# Nanobody variants against holo-[acyl-carrier-protein] synthase

A glycine, with no side chain to cover its backbone, sits between an isoleucine and an alanine in a loop of the target, holo-[acyl-carrier-protein] synthase from Bacilli. The site also includes a short stretch of strand and helices bearing arginines and hydrophobic residues.

Target sequence: MKYMINGLGTDIIEIERIQSVNKDDRLARRILSDEELAKYMSIKNTERKLEYLAGRFAGKEAYAKALGTGIGALNFKHIEILNDDDGKPYIVNTNSLISISHSKQYATATVIIMSDN

Starting nanobody: EVQLVESGGGLVQPGGSLRLSCAASGFSFPPFGMAWYRQAPGKGRELVAGIDIVGRTNYADSVKGRFTISRDNAKNTLYLQMNSLRPEDTAVYYCAAKGDDPNSVISLWKYWGQGTLVTVSS

This is the structural model for those sequences.
């Protein structure tokens, strides 16, 4: 089976921007899948919750950019990013690679979309 | 019922300024994306500026540095500050907002206002 690279996307987001629209976890409930939301709600430390949410936002945005879509073109709730047993992120039911990193102030993600053709 | 109502259009001389507003109602959560589009006579509708829920913006090359999009999520209002207006900016300006269809992977520009006319002329 051969893979070709069909897209590349990256995103960076200030965690403070995520916090500003996440009063009462409203952004999390809007953009996270059920499984992602369960993970988010299990995180006790407030800063780590925001890092998780910002990382997922950046990851879903990077995926949308890799597909070549515009602002808000994808429903982020349906882009599911989980972690494997080693803690590595992956996008469920897609042929892609994703990497997520964060600092105290920022989260960033990069997505490569591959094709079966 | 979702409604988008534009205001602030009018006649202005080249080099002048206008500020457009779009009042959004009927949303239970701020739209994930909002935008201004414009349509000049005899032409297709084109993106002018977009803004997402976290405040990130994008602009058509023809308006960069002259126009500023902003939104107030608490008031559900979208703004477009237009400075250094040129005759080629003459168009009907439309406010648009993304839909939130839980069964769709793709979020479309579902909601549109009726438009407000901007005329830039001597």
């Amino acid at each position: 089976m051969k893979y070709m690279i069909n897209g590349l996307g990256t995103d960076i987001i200030e965690i403070e921007r995520i916090q500003s629209v996440n009063k009462d976890d409203r952004l999390a409930r809007r953009i996270l899948s059920d499984e992602e939301l369960a993970k988010y709600m299990s995180i006790k430390n407030t800063e780590r919750k925001l890092e998780y949410l910002a990382g997922r936002f950046a990851g879903k945005e990077a995926y949308a950019k890799a597909l070549g879509t515009g602002i808000g073109a994808l429903n982020f709730k349906h882009i599911e990013i989980l972690n494997d047993d080693d803690g590595k992120p992956y996008i469920v039911n897609t042929n892609s690679l994703i990497s997520i990193s964060h600092s105290k102030q920022y989260a960033t993600a990069t997505v490569i979309i591959m094709s079966d053709n | 019922e979702v409604q988008l109502v534009e205001s602030g259009g009018g006649l202005v001389q080249p080099g002048g300024s206008l500020r457009l507003s779009c009042a959004a109602s009927g949303f239970s959560f701020p739209p994930f994306g909002m935008a201004w589009y414009r349509q000049a006579p005899g032409k297709g509708r084109e993106l002018v500026a977009g803004i997402d829920i976290v405040g990130r913006t994008n602009y058509a090359d023809s308006v960069k540095g002259r126009f500023t999009i902003s939104r107030d999520n608490a008031k559900n209002t979208l703004y477009l500050q237009m400075n250094s207006l040129r005759p080629e900016d003459t168009a009907v300006y439309y406010c648009a907002a993304k839909g939130d269809d839980p069964n769709s992977v793709i979020s479309l520009w579902k909601y549109w206002g009726q438009g407000t006319l901007v005329t830039v002329s001597s």

All structures and binding effects here are model predictions, and experiments might show otherwise. Numbering is sequential along each chain rather than by an antibody scheme, and residues belong to the binder unless marked as the target's.

## 1. D52V+W109L

D52 in CDR2 rests on target I71, near the like-charged target E61, while W109 in CDR3 grazes the same isoleucine. The pair is predicted to be very harmful. No reliable pose emerges, so contacts cannot explain why.

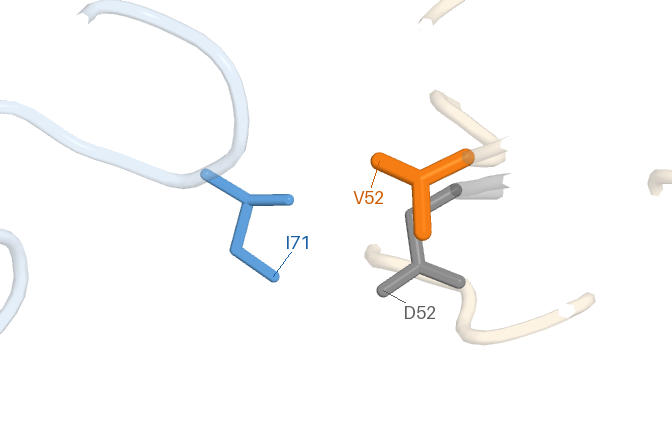
D52V beside target I71, with the old side chain gray, the new one orange and target residues blue. These views use one predicted model apiece and draw its polar contacts as dashes; only those that persist from model to model count as bonds in the text.

## 2. D52F+I106L

D52 now becomes aromatic, and I106, which brushes target A73 and L74, becomes leucine. This too is predicted to be very harmful. The binder cannot be placed confidently, leaving the cause open.

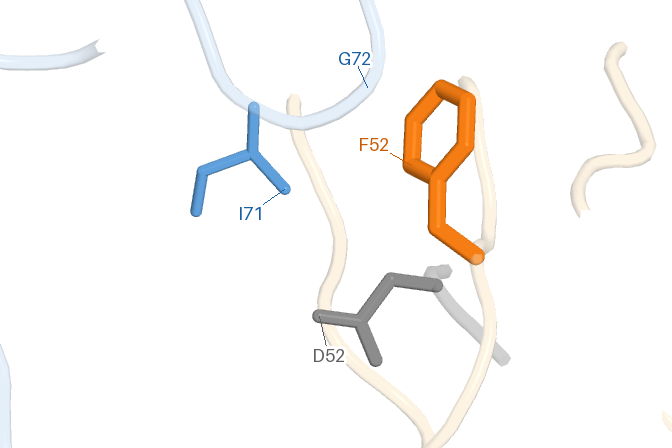
D52F with target I71 and G72.

## 3. F29E+G33Y

In CDR1, F29 lies against target R26 and R30, and G33 has no stable contact. The substitutions are predicted to be helpful, and the variant becomes the baseline. E29 forms a salt bridge with target R26 and still touches target R30, while Y33 covers target I71 and G72. Charge pairing, added packing or both may account for the gain.

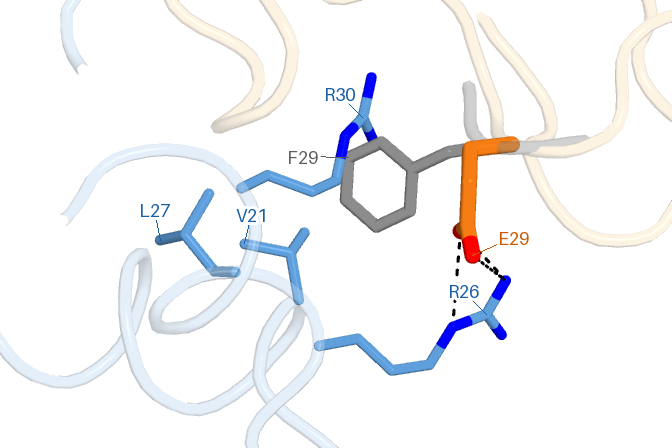
F29E with target V21, R26, L27 and R30.

## 4. P31W+V54Y

P31 skims target R30, and V54 in CDR2 nestles among target I13, R17 and F57. Enlarging both is predicted to be severely harmful. There is no dependable pose; tyrosine may be too large for the space valine fills.

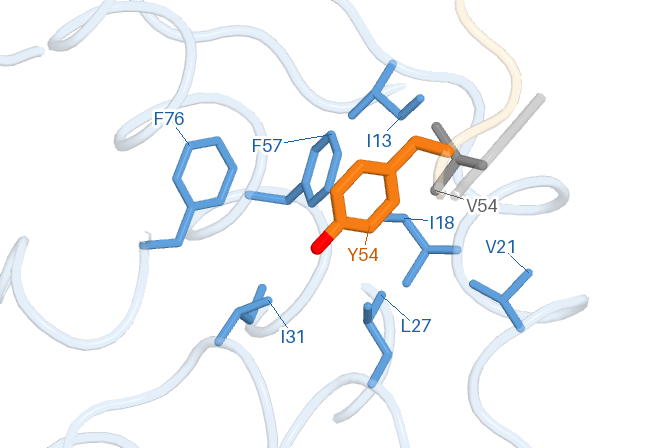
V54Y laid onto the baseline pose, among target I13, I18, V21, L27 and F57.

## 5. P30D+S107V

P30 and S107 make backbone hydrogen bonds to target R30 and A73, respectively. The change is predicted to be harmless but no improvement, so the baseline stays. Both bonds survive, and V107 packs against target A73 and N75. D30 gains a salt bridge to target R26 as E29 loses its own, perhaps an even trade.

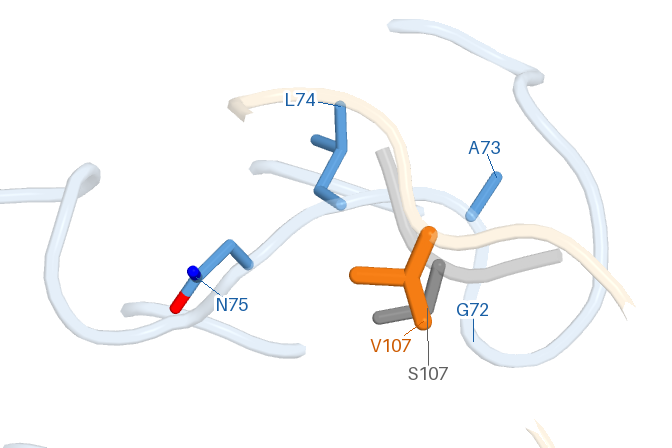
S107V along target G72 to N75.

## 6. V54W+N58I

V54 contacts target I13, R17 and F57, and N58 leans on target I71. Replacing them is predicted to be very harmful. No trustworthy pose results, again suggesting limited room at 54, although N58I may contribute.

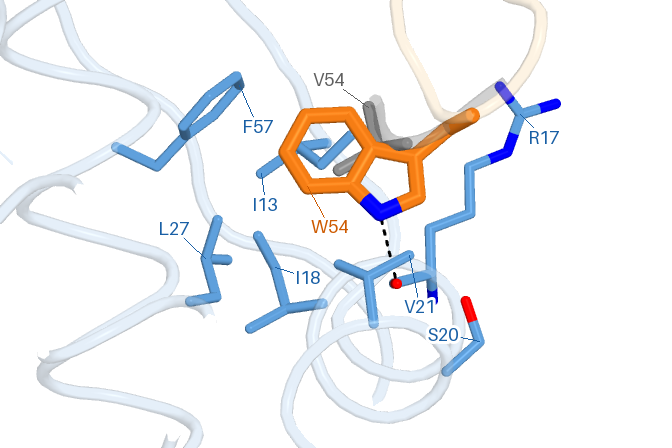
V54W among target I13, R17, V21, L27 and F57.

## 7. P30I+K98G

P30 bonds through its backbone to target R30, while K98 in CDR3 hydrogen-bonds to the backbone of target I71 and G72. The variant is predicted to be harmful. I30 keeps its bond, but G98 has no lasting contact, and E29's bridge to target R26 disappears. Losing the lysine's amine, a good partner for backbone carbonyls, is a likely cost.

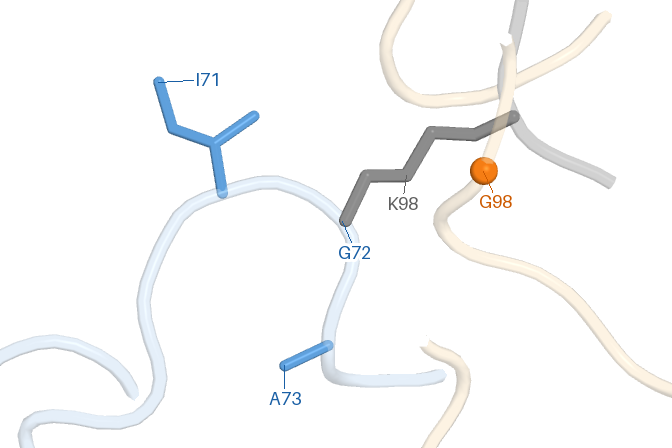
K98G beside target I71, G72 and A73.

## 8. R56V+N58V

R56 in CDR2 forms salt bridges with target D11 and E61, bonds to the target I12 backbone and lies along target I13 and R17. N58 touches target I71. Two valines here are predicted to be strongly harmful. V58 retains its packing, whereas V56 hardly reaches the target, which points to the lost arginine.

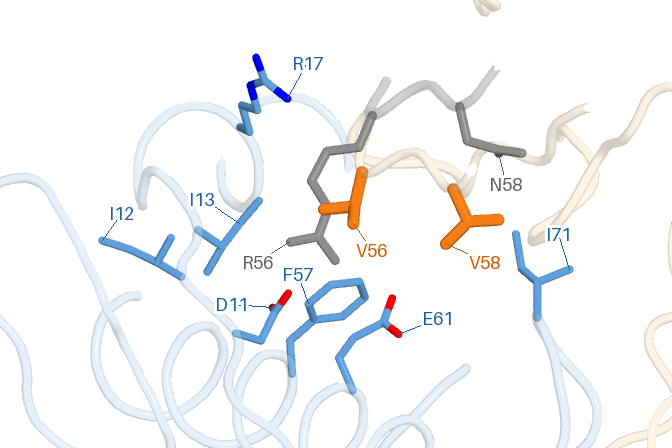
R56V+N58V with target D11, I13, R17, E61 and I71.

## 9. E29Q+R56Y

E29 pairs with target R26, and R56 with target D11 and E61. Removing both charges is predicted to be very harmful. The pose becomes uncertain, plausibly because neither replacement can form a salt bridge.

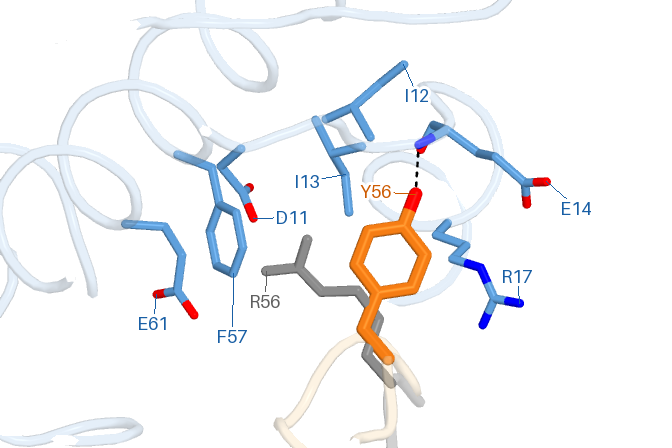
R56Y with target D11, I13, R17 and E61.

## 10. F32G+Y33L

F32 sits against target L27, R30 and I31, and Y33 against target I71 and G72. This combination is predicted to be highly harmful. G32 only brushes target R30, and L33 holds just target G72. Stripping the side chain from 32 probably leaves hydrophobic surface uncovered.

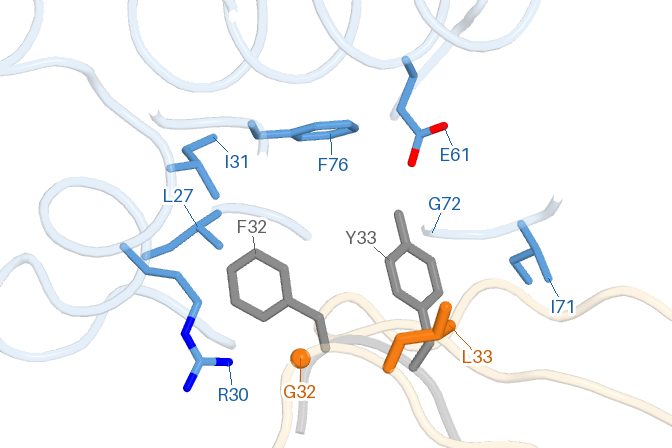
F32G+Y33L with target L27, R30, I31, I71 and G72.

## 11. F32L+Y33A

The same rings, F32 on the target helix and Y33 on the target loop, become leucine and alanine. The result is predicted to be harmless, about level with the baseline, which is kept. L32 packs against target R30, A33 makes no steady contact, and I53 gains target V21. Set beside variant 10, this suggests that hydrophobic bulk at 32 matters more than the ring at 33.

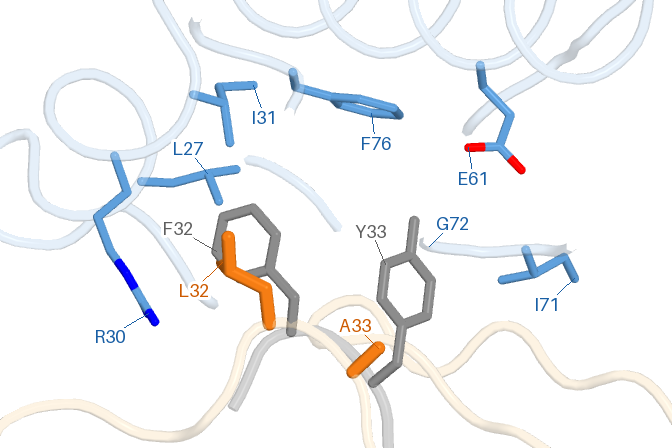
F32L+Y33A with target L27, R30, I31, I71 and G72.

## 12. P30D+D101S

P30 and D101 hydrogen-bond through their backbones to target R30 and N75, respectively. Together the substitutions are predicted to be helpful, and both are carried forward into the baseline. D30 keeps its bond and bridges to target R26, while S101 has no stable contact. E29 trades target R26 for target K77, and F32 leaves target L27 and gains target N75 and F76.

Unlike in variant 5, E29 finds a new basic partner, which may explain the gain. P30D brought no net benefit there, so it cannot take the credit alone.

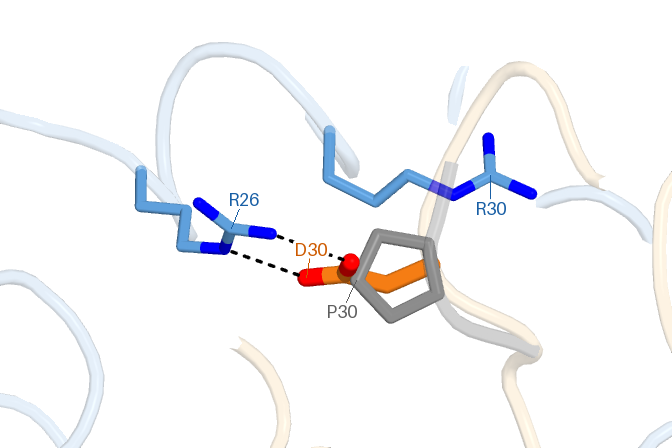
P30D with target R26 and R30, the old binder laid onto the new pose.

## 13. F32L+S107A

F32 now contacts target R30, I31, N75 and F76, while S107 grazes target A73. Shrinking both is predicted to be harmful. L32 retains only target R30 and F76. A107 bonds to target A73 and touches target L74, but D100, I106 and L108 lose hydrogen bonds to that loop. Either thinner packing or altered loop pairing could be responsible.

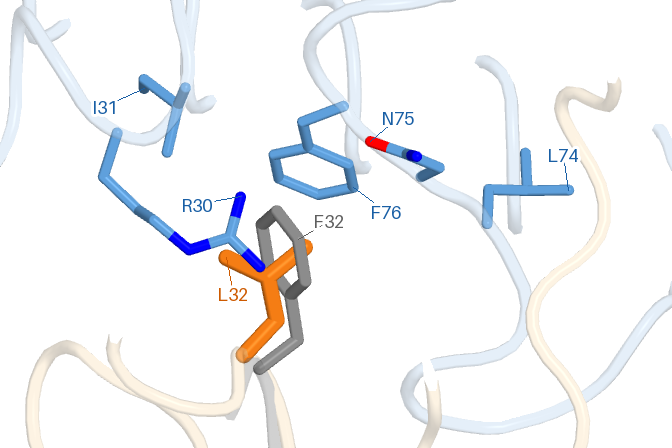
F32L with target R30, I31, N75 and F76.

## 14. K98A+S107A

K98 bonds to the target I71 backbone and rests on target G72; S107 lightly touches target A73. The double alanine is predicted to be harmful. Neither new residue holds a contact, the pose shifts, and two hydrogen bonds to target N75 vanish. As in variant 7, the lysine may be needed to anchor CDR3.

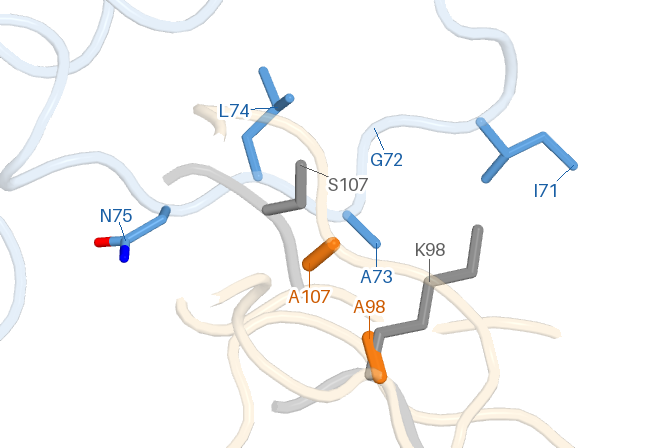
K98A+S107A along target I71 to N75.

## 15. S104P+S107A

S104 has no regular partner, and S107 only just reaches target A73. Changing them is predicted to be harmful. Neither replacement engages the target, but the binder shifts, breaking the bridges from E29 to target K77 and from D30 to target R26. Proline may act indirectly by restricting CDR3's shape.

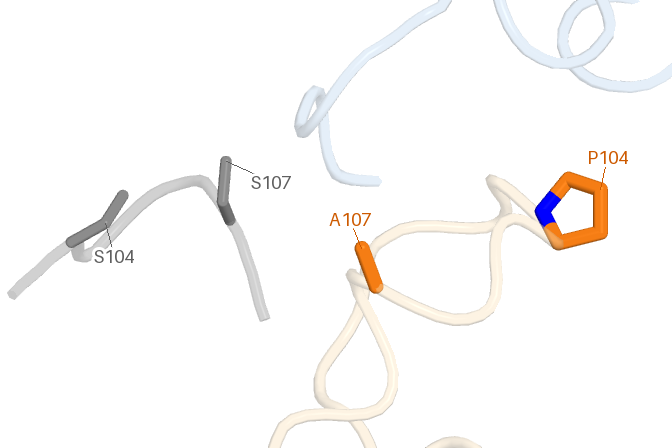
S104P+S107A, the old binder laid onto the new pose, with no target residue close enough to draw.

## 16. D52N+S107A

In this baseline D52 has no steady contact, and S107 skims target A73. The variant is predicted to be very harmful. N52 brushes target F57 and E61, and A107 bonds to target A73 and touches target N75. R56 ends up near the like-charged target K65, and F32 loses target R30 and N75. The aspartate may help position CDR2, though its own contacts do not explain so large a loss.

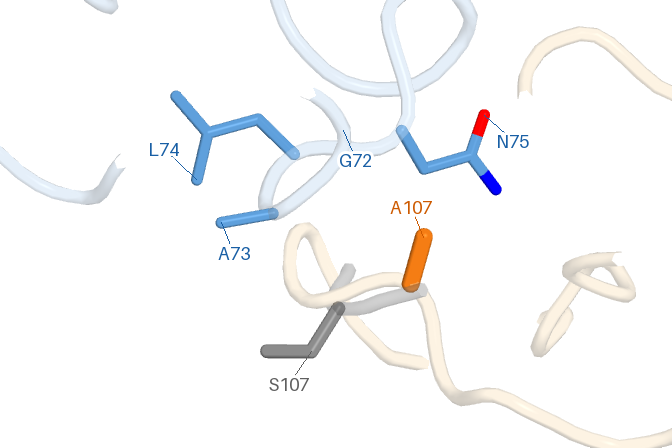
S107A along target G72 to N75.

## 17. F32L+D52N

F32 spans target R30, I31, N75 and F76, while D52 lacks a stable target partner. This pairing is predicted to be severely harmful. N52 gains a hydrogen bond to target E61, but L32 keeps only target R30 and F76, V54 loses target V21 and L27, and R56 loses target I13. The lost packing seems to outweigh the new bond.

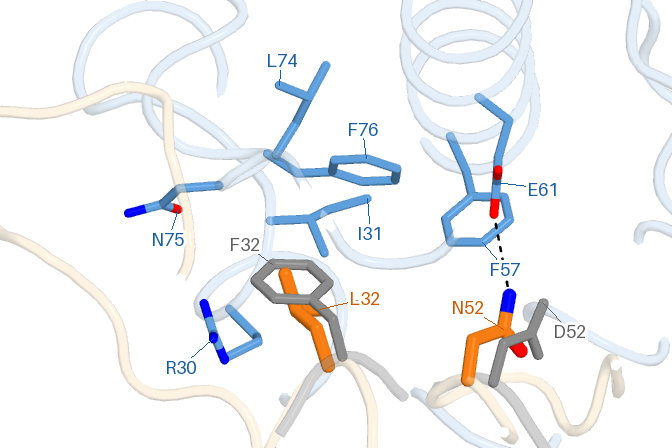
F32L+D52N with target R30, I31, F57, E61 and F76.

## 18. F32L+Y33T

F32 touches both the target helix and loop, and Y33 rests on target I71. Removing both rings is predicted to be harmful. L32 again holds only target R30 and F76, T33 scarcely reaches the loop, and D100, I106 and L108 lose their hydrogen bonds to it. The contrast with variant 11 may reflect F32's wider reach in this baseline, or the different residue at 33.

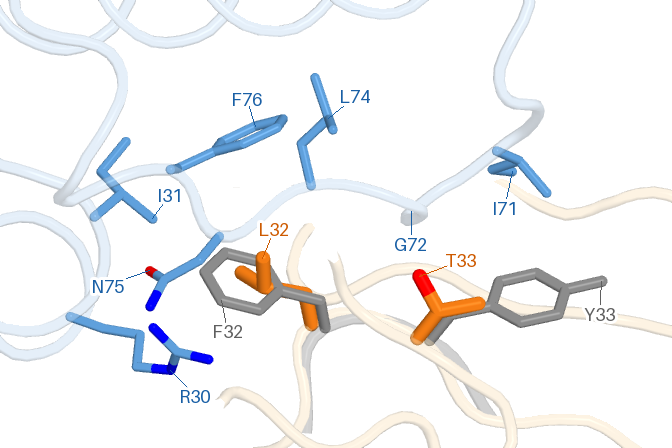
F32L+Y33T with target R30, I31, I71, G72 and F76.

## What the predictions favor

The best design is variant 12, carrying F29E+P30D+G33Y+D101S. It is predicted to be far better than the start, with moderate confidence in the modelled interface.

Final sequence: EVQLVESGGGLVQPGGSLRLSCAASGFSEDPFYMAWYRQAPGKGRELVAGIDIVGRTNYADSVKGRFTISRDNAKNTLYLQMNSLRPEDTAVYYCAAKGDSPNSVISLWKYWGQGTLVTVSS

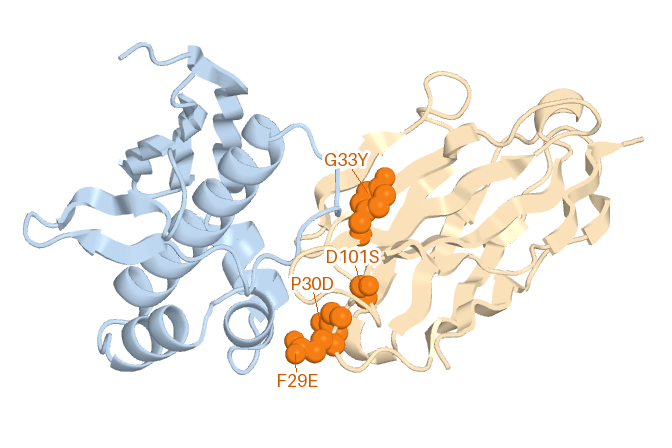
The final complex, with the target pale blue, the binder pale orange and side chains that differ from the start as orange spheres.

Because substitutions came in pairs, preferences at single positions are inferences. In CDR1, the predictions favor acids at 29 and 30 facing target R26, R30 and K77, and phenylalanine at 32 between the target helix and loop. Tyrosine at 33 seems less essential.

In CDR2, they favor a compact hydrophobic residue at 54, arginine at 56 to pair with target D11 and E61, and aspartate at 52 despite its lack of steady contact. In CDR3, they favor lysine at 98 against the target loop's backbone, and a shape that lets the backbones of I106 and L108 pair with target N75 and A73.

The changes to avoid are large aromatics at 54, glycine at 32, and replacement of D52, R56 or K98. S107A also appears only in variants predicted to be harmful, though never alone.